# Antibody substitutions against a heavy-metal-associated domain

The target is a heavy-metal-associated domain-containing protein from Actinomycetes, possibly one domain of the full protein. The binder is an antibody Fv.

Target sequence: MTTTSVTVQGMTCGHCVASVTEELSEIAGVRAVDVVLETGAVTITSDAPLDPADVESAVTEAGYALA

Starting binder: VH: QVQLVQSGAEVKKPGSSVKVSCKASGGDFSKYLYSWVRQAPGQGLEWMGWILPIFGETNYAQKFQGRVIITADESSNTAYMELNSLKSEDTAVYYCAKGPDNGGFDNIIPLRHPFGIWGQGTMVTVSS VL: DIVLTQTPLSLPVSLGDQASISCRSSQSLLRYNGESKLHWYLQKPGQSPKLLIYKASNRASGVPDRFSGSGSGTDFTLKISRVEAEDLGVYFCSQVNHGGITTFGAGTKLELK

The two are predicted to dock like this:
């Protein structure tokens, strides 16, 4: 298991967090996504190291941006 | 496996209200988005709105804004849809639905997924 | 709102025919990863809708392989290679946006000639 940490800007509501976590969970090999709404900190647990481009694309698809 | 069981058929007069229940079993109730979809006789499917119980958030289709109230009771694992000021055009089968289980992710809420699980439907007839 | 336009609205068939149903979206449903979030439901007479195809081409659990979905972006097709009696009913395409707002096509009724 590998951990990837990023910060997501602009999440201000519960369904905003849900959108980001849902998109990240669809990356192959992702097993858990934890968000601290107050800071935008996102911790992604996966089988193998994630491609940073996939993480950025998933966050962008959800309507947000990486910090 | 999650199941959605809805309350029974109702006959209502114009101008009254109806409240349909949708009891979820087998899962973490508060962490799922529950949607209501209706279908008038011989017609297509019409999305009415959703509730996300964990955050107490709702979103209603513009057509129903001001007439629909969607609530949830976490102690009974039940979502409710109340439609006020009923008209004959509101005669329909009302369904509750949710997205698929995300394979045991504790904090993943299927917001944009298709409706994998549907209730059996509740016929509401509005006639004078 | 995203509008989904299905054609035809009624599709009379004989058992054993190939059937083809179209869904067109007013906006692209294509995601960054090449997937399109267009879904298909089958509603058999007297039943709730059931998920048939998700993400344009993936069969839901228990769906026979005579059902196939294709298309991307704005134009999508559902095909049934050999229609069986259990396939009769109304087919709906659907999409869900980031706000969880769902729209459906008007439906295509697959019925015997």
């Amino acid at each position: 298991m590998t951990t990837t940490s990023v910060t997501v800007q602009g999440m201000t509501c519960g369904h905003c967090v849900a959108s980001v976590t849902e998109e990240l969970s669809e990356i192959a090999g992702v097993r858990a996504v934890d968000v601290v709404l107050e800071t935008g900190a996102v911790t992604i647990t996966s089988d193998a190291p994630l491609d940073p481009a996939d993480v950025e694309s998933a966050v962008t698809e959800a309507g947000y941006a990486l910090a | 496996q999650v199941q959605l069981v809805q309350s029974g058929a109702e006959v209502k007069k114009p101008g009254s209200s109806v409240k349909v229940s949708c009891k979820a079993s087998g899962g973490d109730f508060s962490k799922y988005l529950y949607s209501w979809v209706r279908q008038a006789p011989g017609q297509g499917l019409e999305w009415m709105g959703w509730i996300l119980p964990i955050f107490g958030e709702t979103n209603y289709a513009q057509k129903f804004q001001g007439r629909v109230i969607i609530t949830a009771d976490e102690s009974s694992n039940t979502a409710y849809m109340e439609l006020n000021s009923l008209k004959s055009e509101d005669t329909a089968v009302y369904y509750c639905a949710k997205g698929p289980d995300n394979g045991g992710f504790d904090n993943i809420i299927p917001l944009r997924h298709p409706f994998g699980i549907w209730g059996q439907g509740t016929m509401v007839t509005v006639s004078s | 709102d995203i509008v989904l336009t299905q054609t035809p609205l009624s599709l009379p068939v004989s058992l054993g025919d190939q059937a083809s149903i179209s869904c067109r979206s007013s906006q692209s449903l294509l995601r960054y990863n090449g997937e399109s979030k267009l879904h298909w439901y089958l509603q058999k007479p007297g039943q709730s809708p059931k998920l048939l195809i998700y993400k344009a081409s993936n069969r839901a659990s228990g769906v026979p392989d005579r059902f196939s979905g294709s298309g991307s972006g704005t134009d999508f097709t559902l095909k049934i290679s050999r229609v069986e009696a259990e396939d009769l009913g109304v087919y709906f395409c659907s999409q869900v946006n980031h706000g969880g707002i769902t729209t459906f096509g008007a439906g295509t009724k697959l019925e015997l000639k």

The site is mostly helical. One helix runs from Gly14 and His15 to an acidic patch of Glu22, Glu23 and Glu26. A second helix adds Glu61, and a strand presents Arg31 to Val33.

Binder residues are marked HC (heavy chain) or LC (light chain) and numbered sequentially along each chain; unmarked residues are the target's. All structures and outcomes are computed, without experimental confirmation.

## Step 1: HC leucine 52 to isoleucine, HC arginine 112 to phenylalanine, LC arginine 31 to isoleucine

Relative to the running best, here the starting design, these substitutions make a poorer predicted binder and are dropped. Originally, HC Leu52 rests against His15, HC Arg112 in CDR-H3 forms salt bridges with Glu23 and Glu61, and LC Arg31 in CDR-L1 pairs with Glu23 and Glu26. The variant cannot be placed reliably, but removing two positive charges opposite an acidic patch is a plausible cost.

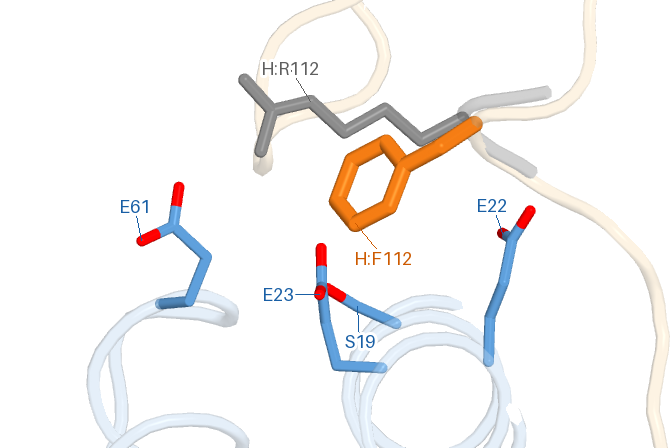
HC arginine 112 to phenylalanine near Glu22, Glu23 and Glu61, with the old side chain gray, the new one orange and target residues blue. Dashes in these pictures mark polar contacts in a single prediction; the text follows the consensus of the predictions, so the two can differ.

## Step 2: HC phenylalanine 105 to tyrosine, LC arginine 31 to tyrosine

This pair is predicted to be detrimental to binding and is discarded. HC Phe105 lies against Ser25, Val30 and Arg31, where tyrosine would add a hydroxyl. At LC 31, tyrosine cannot form salt bridges. With no dependable model of the complex, the cause remains open.

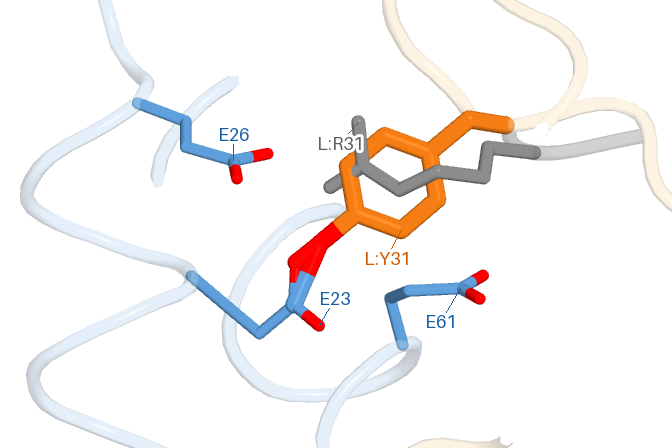
LC arginine 31 to tyrosine near Glu23, Glu26 and Glu61.

## Step 3: HC asparagine 107 to isoleucine, HC leucine 111 to tyrosine

The modelled effect on binding is unfavorable, so neither is kept. HC Asn107 hydrogen-bonds to the Val33 backbone, which an isoleucine side chain cannot do. HC Leu111 fits against His15 and Ser19, where tyrosine may be too bulky, though the variant's position is too uncertain to tell.

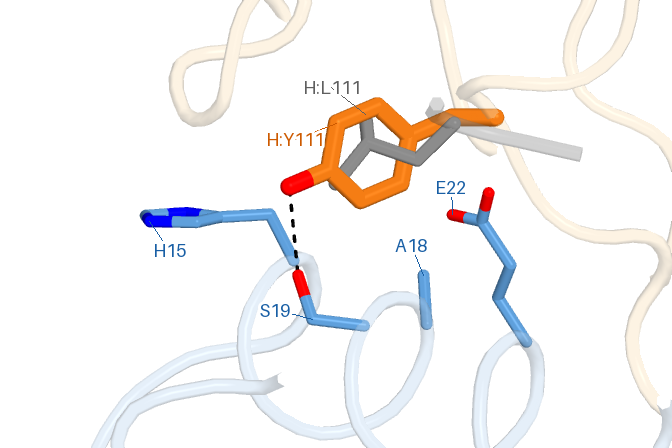
HC leucine 111 to tyrosine near His15, Ala18, Ser19 and Glu22.

## Step 4: HC arginine 112 to lysine, LC arginine 31 to serine

Together these make a poorer predicted binder, and the running best stands. Lysine keeps the charge but lacks arginine's broad hydrogen-bonding group, which may matter for spanning Glu23 and Glu61. Serine gives up both charge and reach. No trustworthy binding arrangement emerges.

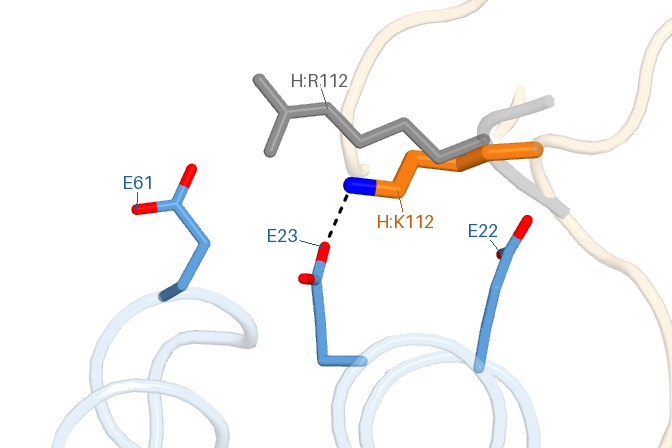
HC arginine 112 to lysine near Glu22, Glu23 and Glu61.

## Step 5: HC isoleucine 109 to glycine, HC proline 110 to isoleucine, LC tyrosine 32 to histidine

This set is expected to weaken binding and is left behind. HC Ile109 covers Ala18, HC Pro110 only grazes Glu22, and LC Tyr32 lies along Ser57, Ala58 and Glu61. Adding glycine while removing proline could loosen CDR-H3, but the new contacts cannot be established.

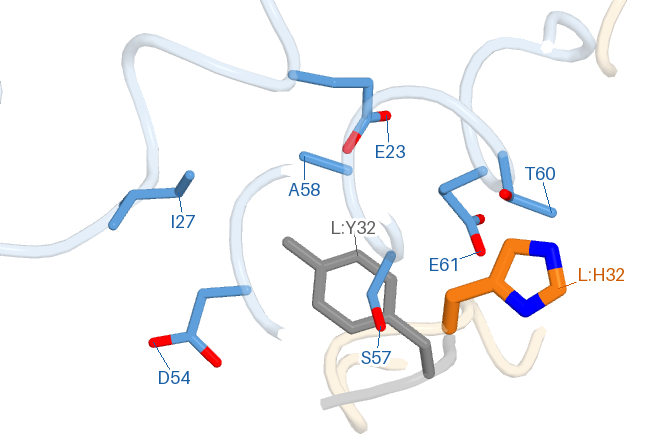
LC tyrosine 32 to histidine near Ser57, Ala58 and Glu61, with the variant laid onto the earlier design's pose.

## Step 6: HC leucine 52 to alanine, LC tyrosine 32 to histidine

The computed effect is roughly neutral, and the running best is unchanged. LC His32 keeps the tyrosine's partners and adds hydrogen bonds with Glu23 and Glu61. HC Ala52 no longer reaches His15, although HC Phe55 now does, and HC Arg112 loses its Glu61 salt bridge. Gains and losses may cancel. Since histidine is tolerated here, the CDR-H3 substitutions are the likelier problem in step 5.

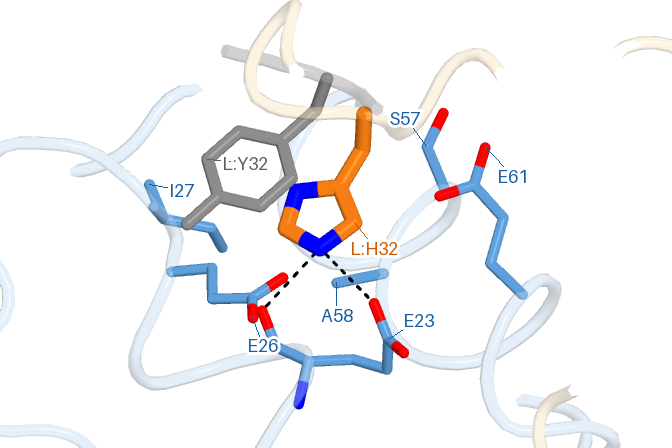
LC tyrosine 32 to histidine near Glu23, Glu26 and Glu61, with the old binder laid onto the new pose.

## Step 7: HC proline 110 to asparagine, LC arginine 31 to asparagine, LC tyrosine 32 to alanine

This trio yields a poorer predicted binder and is not retained. It removes a loop-stiffening proline, the charge facing Glu23 and Glu26, and the ring against the second helix. Any could matter, and the modelled complex is too doubtful to separate them.

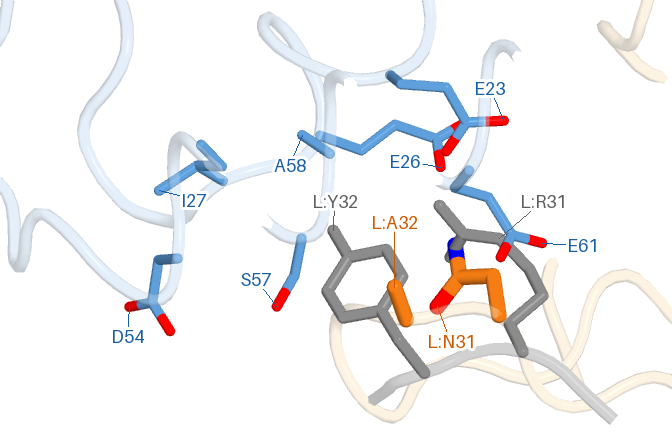
LC tyrosine 32 to alanine and LC arginine 31 to asparagine near Glu23, Glu26, Ala58 and Glu61.

## Step 8: HC phenylalanine 55 to lysine, HC phenylalanine 105 to serine

These substitutions are predicted to harm binding and are set aside. HC Phe55 in CDR-H2 covers Gly14, while HC Phe105 reaches toward the strand. Polar replacements would give up flat, nonpolar surface at both ends of the site, though no reliable placement confirms this.

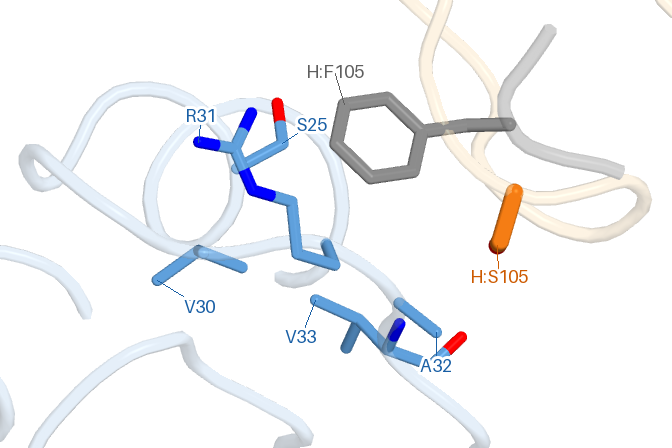
HC phenylalanine 105 to serine near Ser25, Val30 and Arg31, with the variant laid onto the earlier design's pose.

## Step 9: HC leucine 111 to methionine, LC lysine 37 to arginine

The predicted effect is favorable, and this variant becomes the running best. HC Met111 keeps the His15 contact and the backbone hydrogen bond to Glu22, but touches Ala18 in place of Ser19. LC Arg37 preserves the salt bridge with Glu26. HC Glu57 packs more against His15, while HC Phe105 loses steady contact. Flexible methionine may fit the helix better, but either substitution could account for the gain.

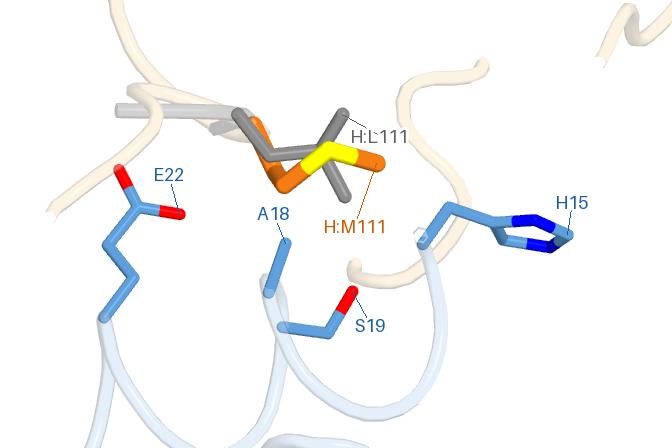
HC leucine 111 to methionine near His15, Ala18, Ser19 and Glu22.

## Step 10: HC phenylalanine 105 to histidine, HC histidine 113 to glutamine, LC arginine 31 to serine

Relative to the running best, these make an equivalent predicted binder and are not adopted. Neither residue at HC 105 holds the target steadily, and HC Gln113 takes over the histidine's hydrogen bond to Glu22. LC Ser31 loses both salt bridges and merely brushes Glu61, at surprisingly little apparent cost.

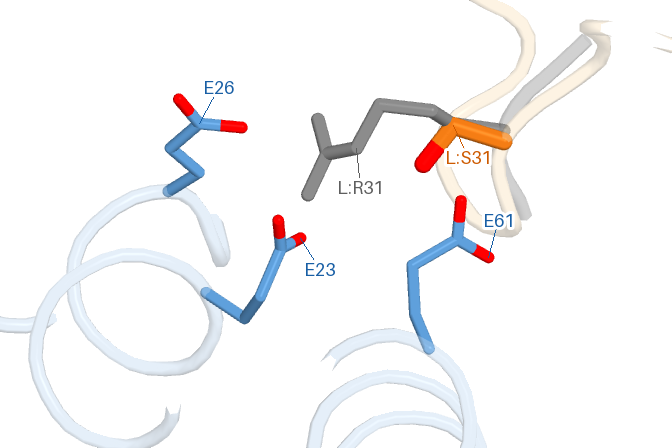
LC arginine 31 to serine near Glu23, Glu26 and Glu61.

## Step 11: HC phenylalanine 105 to histidine, HC histidine 113 to glutamine

This pair is predicted to be about neutral, leaving the running best in place. HC His105 again makes no steady contact, HC Gln113 only skims Glu22, and HC Asn107 loses its bond to Val33. Steps 10 and 11 differ only at LC 31, so that arginine appears dispensable in this background. This casts suspicion on HC Lys112 in step 4, although that variant had a different parent.

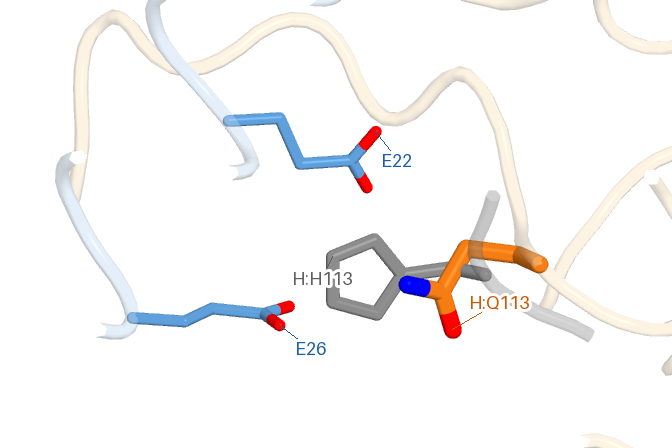
HC histidine 113 to glutamine near Glu22 and Glu26.

## Step 12: HC glutamate 57 to valine, HC phenylalanine 105 to leucine

The computed effect on binding is detrimental, and both are dropped. HC Glu57 hydrogen-bonds to the backbone of Gly14 and His15 and to the His15 side chain; valine only packs against His15. HC Trp50 and HC Leu52 also lose His15, and HC Arg112 trades its Glu61 salt bridge for Glu22. HC Leu105 gains contact with Ser25 and Arg31, so the likelier cost is losing the carboxylate, a group well suited to the exposed backbone amides at a helix's start.

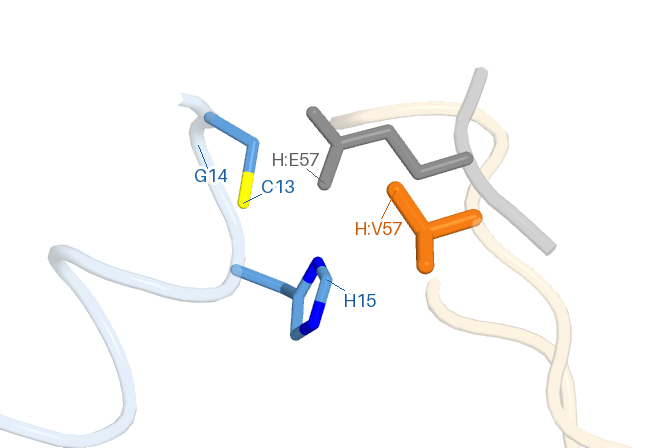
HC glutamate 57 to valine near Cys13, Gly14 and His15.

## Step 13: HC glycine 104 to lysine, HC histidine 113 to glutamine, LC glycine 100 to alanine

These substitutions make a far better predicted binder, which becomes the running best. HC Lys104 hydrogen-bonds to the Ser25 backbone, where glycine had no steady contact, and brings positive charge toward the acidic helix. HC Gln113 now bonds to Glu26 as well as Glu22. LC Ala100, like the glycine, stays off the target but might stiffen CDR-L3. HC Phe105 regains Ser25 and Arg31, while LC Arg37 loses Glu26. Glutamine brought no gain in steps 10 and 11, so the benefit probably depends on its new context.

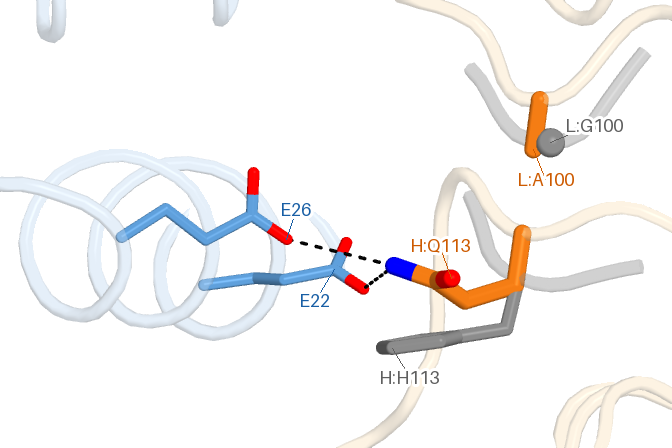
HC histidine 113 to glutamine and LC glycine 100 to alanine, with Glu22 and Glu26.

## Step 14: HC proline 100 to methionine, HC isoleucine 108 to valine

This pair is expected to benefit binding and is carried forward. Neither residue at HC 100 steadily touches the target. HC Val108 keeps Glu22 and Ser25 but gives up Thr21. HC Lys104 now lies against Glu26, and LC Lys55 gains a salt bridge with it. CDR-H3 may settle differently, though the substitutions' own contacts do not explain the improvement.

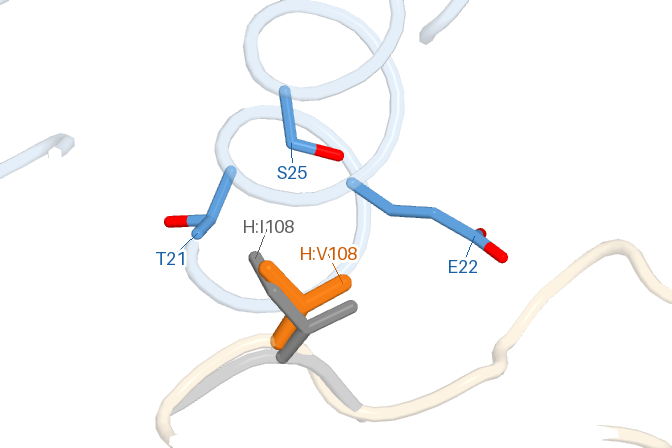
HC isoleucine 108 to valine near Thr21, Glu22 and Ser25.

## Step 15: HC phenylalanine 55 to valine, HC isoleucine 109 to proline

The modelled effect is unfavorable, and neither is kept. HC Val55 still touches Gly14 and HC Pro109 still touches Ala18, but HC Glu57 loses its packing against His15 and LC Lys55 its Glu26 salt bridge. Smaller side chains or an altered loop backbone may loosen the fit.

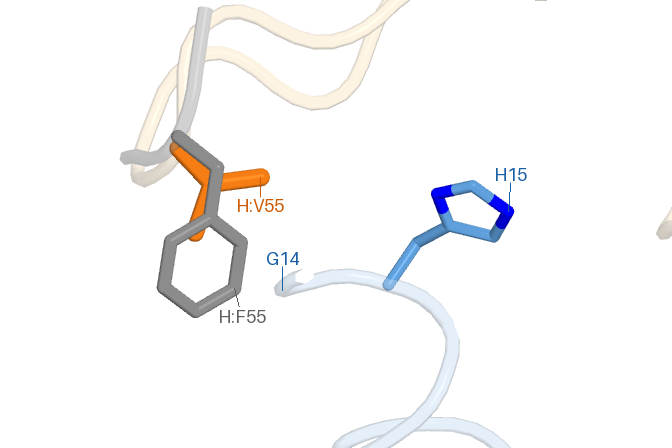
HC phenylalanine 55 to valine near Gly14 and His15.

## The resulting design

The best design comes from step 14. It combines HC Met100, HC Lys104, HC Val108, HC Met111, HC Gln113, LC Arg37 and LC Ala100, and is predicted to bind far better than the start, with a confidently modelled interface.

Final binder: VH: QVQLVQSGAEVKKPGSSVKVSCKASGGDFSKYLYSWVRQAPGQGLEWMGWILPIFGETNYAQKFQGRVIITADESSNTAYMELNSLKSEDTAVYYCAKGMDNGKFDNVIPMRQPFGIWGQGTMVTVSS VL: DIVLTQTPLSLPVSLGDQASISCRSSQSLLRYNGESRLHWYLQKPGQSPKLLIYKASNRASGVPDRFSGSGSGTDFTLKISRVEAEDLGVYFCSQVNHGAITTFGAGTKLELK

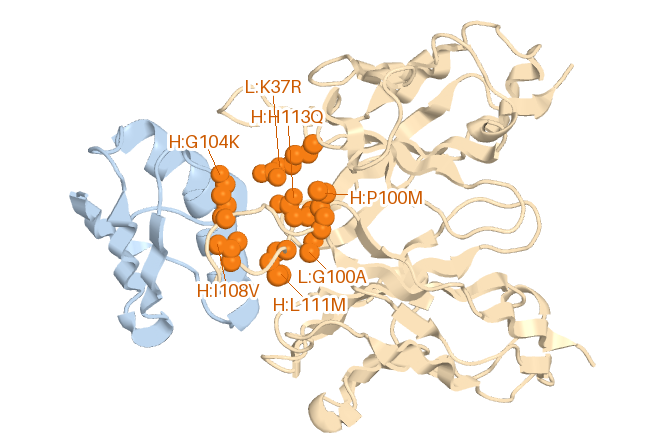
The final complex, with the target pale blue, the binder pale orange and side chains that differ from the start as orange spheres.

## What this target wants

At Gly14 and His15, the predictions favor a hydrogen-bond acceptor, HC Glu57, surrounded by nonpolar HC Trp50, HC Leu52 and HC Phe55. Along the helix they favor aliphatic side chains at HC 108, 109 and 111, with HC Phe105 and HC Asn107 meeting the strand.

At the acidic patch, they favor positive charges and hydrogen-bond donors. HC Lys104, HC Gln113 and LC Lys55 gather at Glu26, HC Arg112 holds Glu22 and Glu61, and LC Arg37 pairs with Glu23 and Glu61. A ring at LC 32 covers the second helix, while LC Arg31 can be expendable.

They argue against replacing HC Glu57, HC Phe55, HC Ile109, HC Pro110 or HC Arg112, and against tyrosine at HC 111. Each of those changes comes with other substitutions, so these cautions are inferences.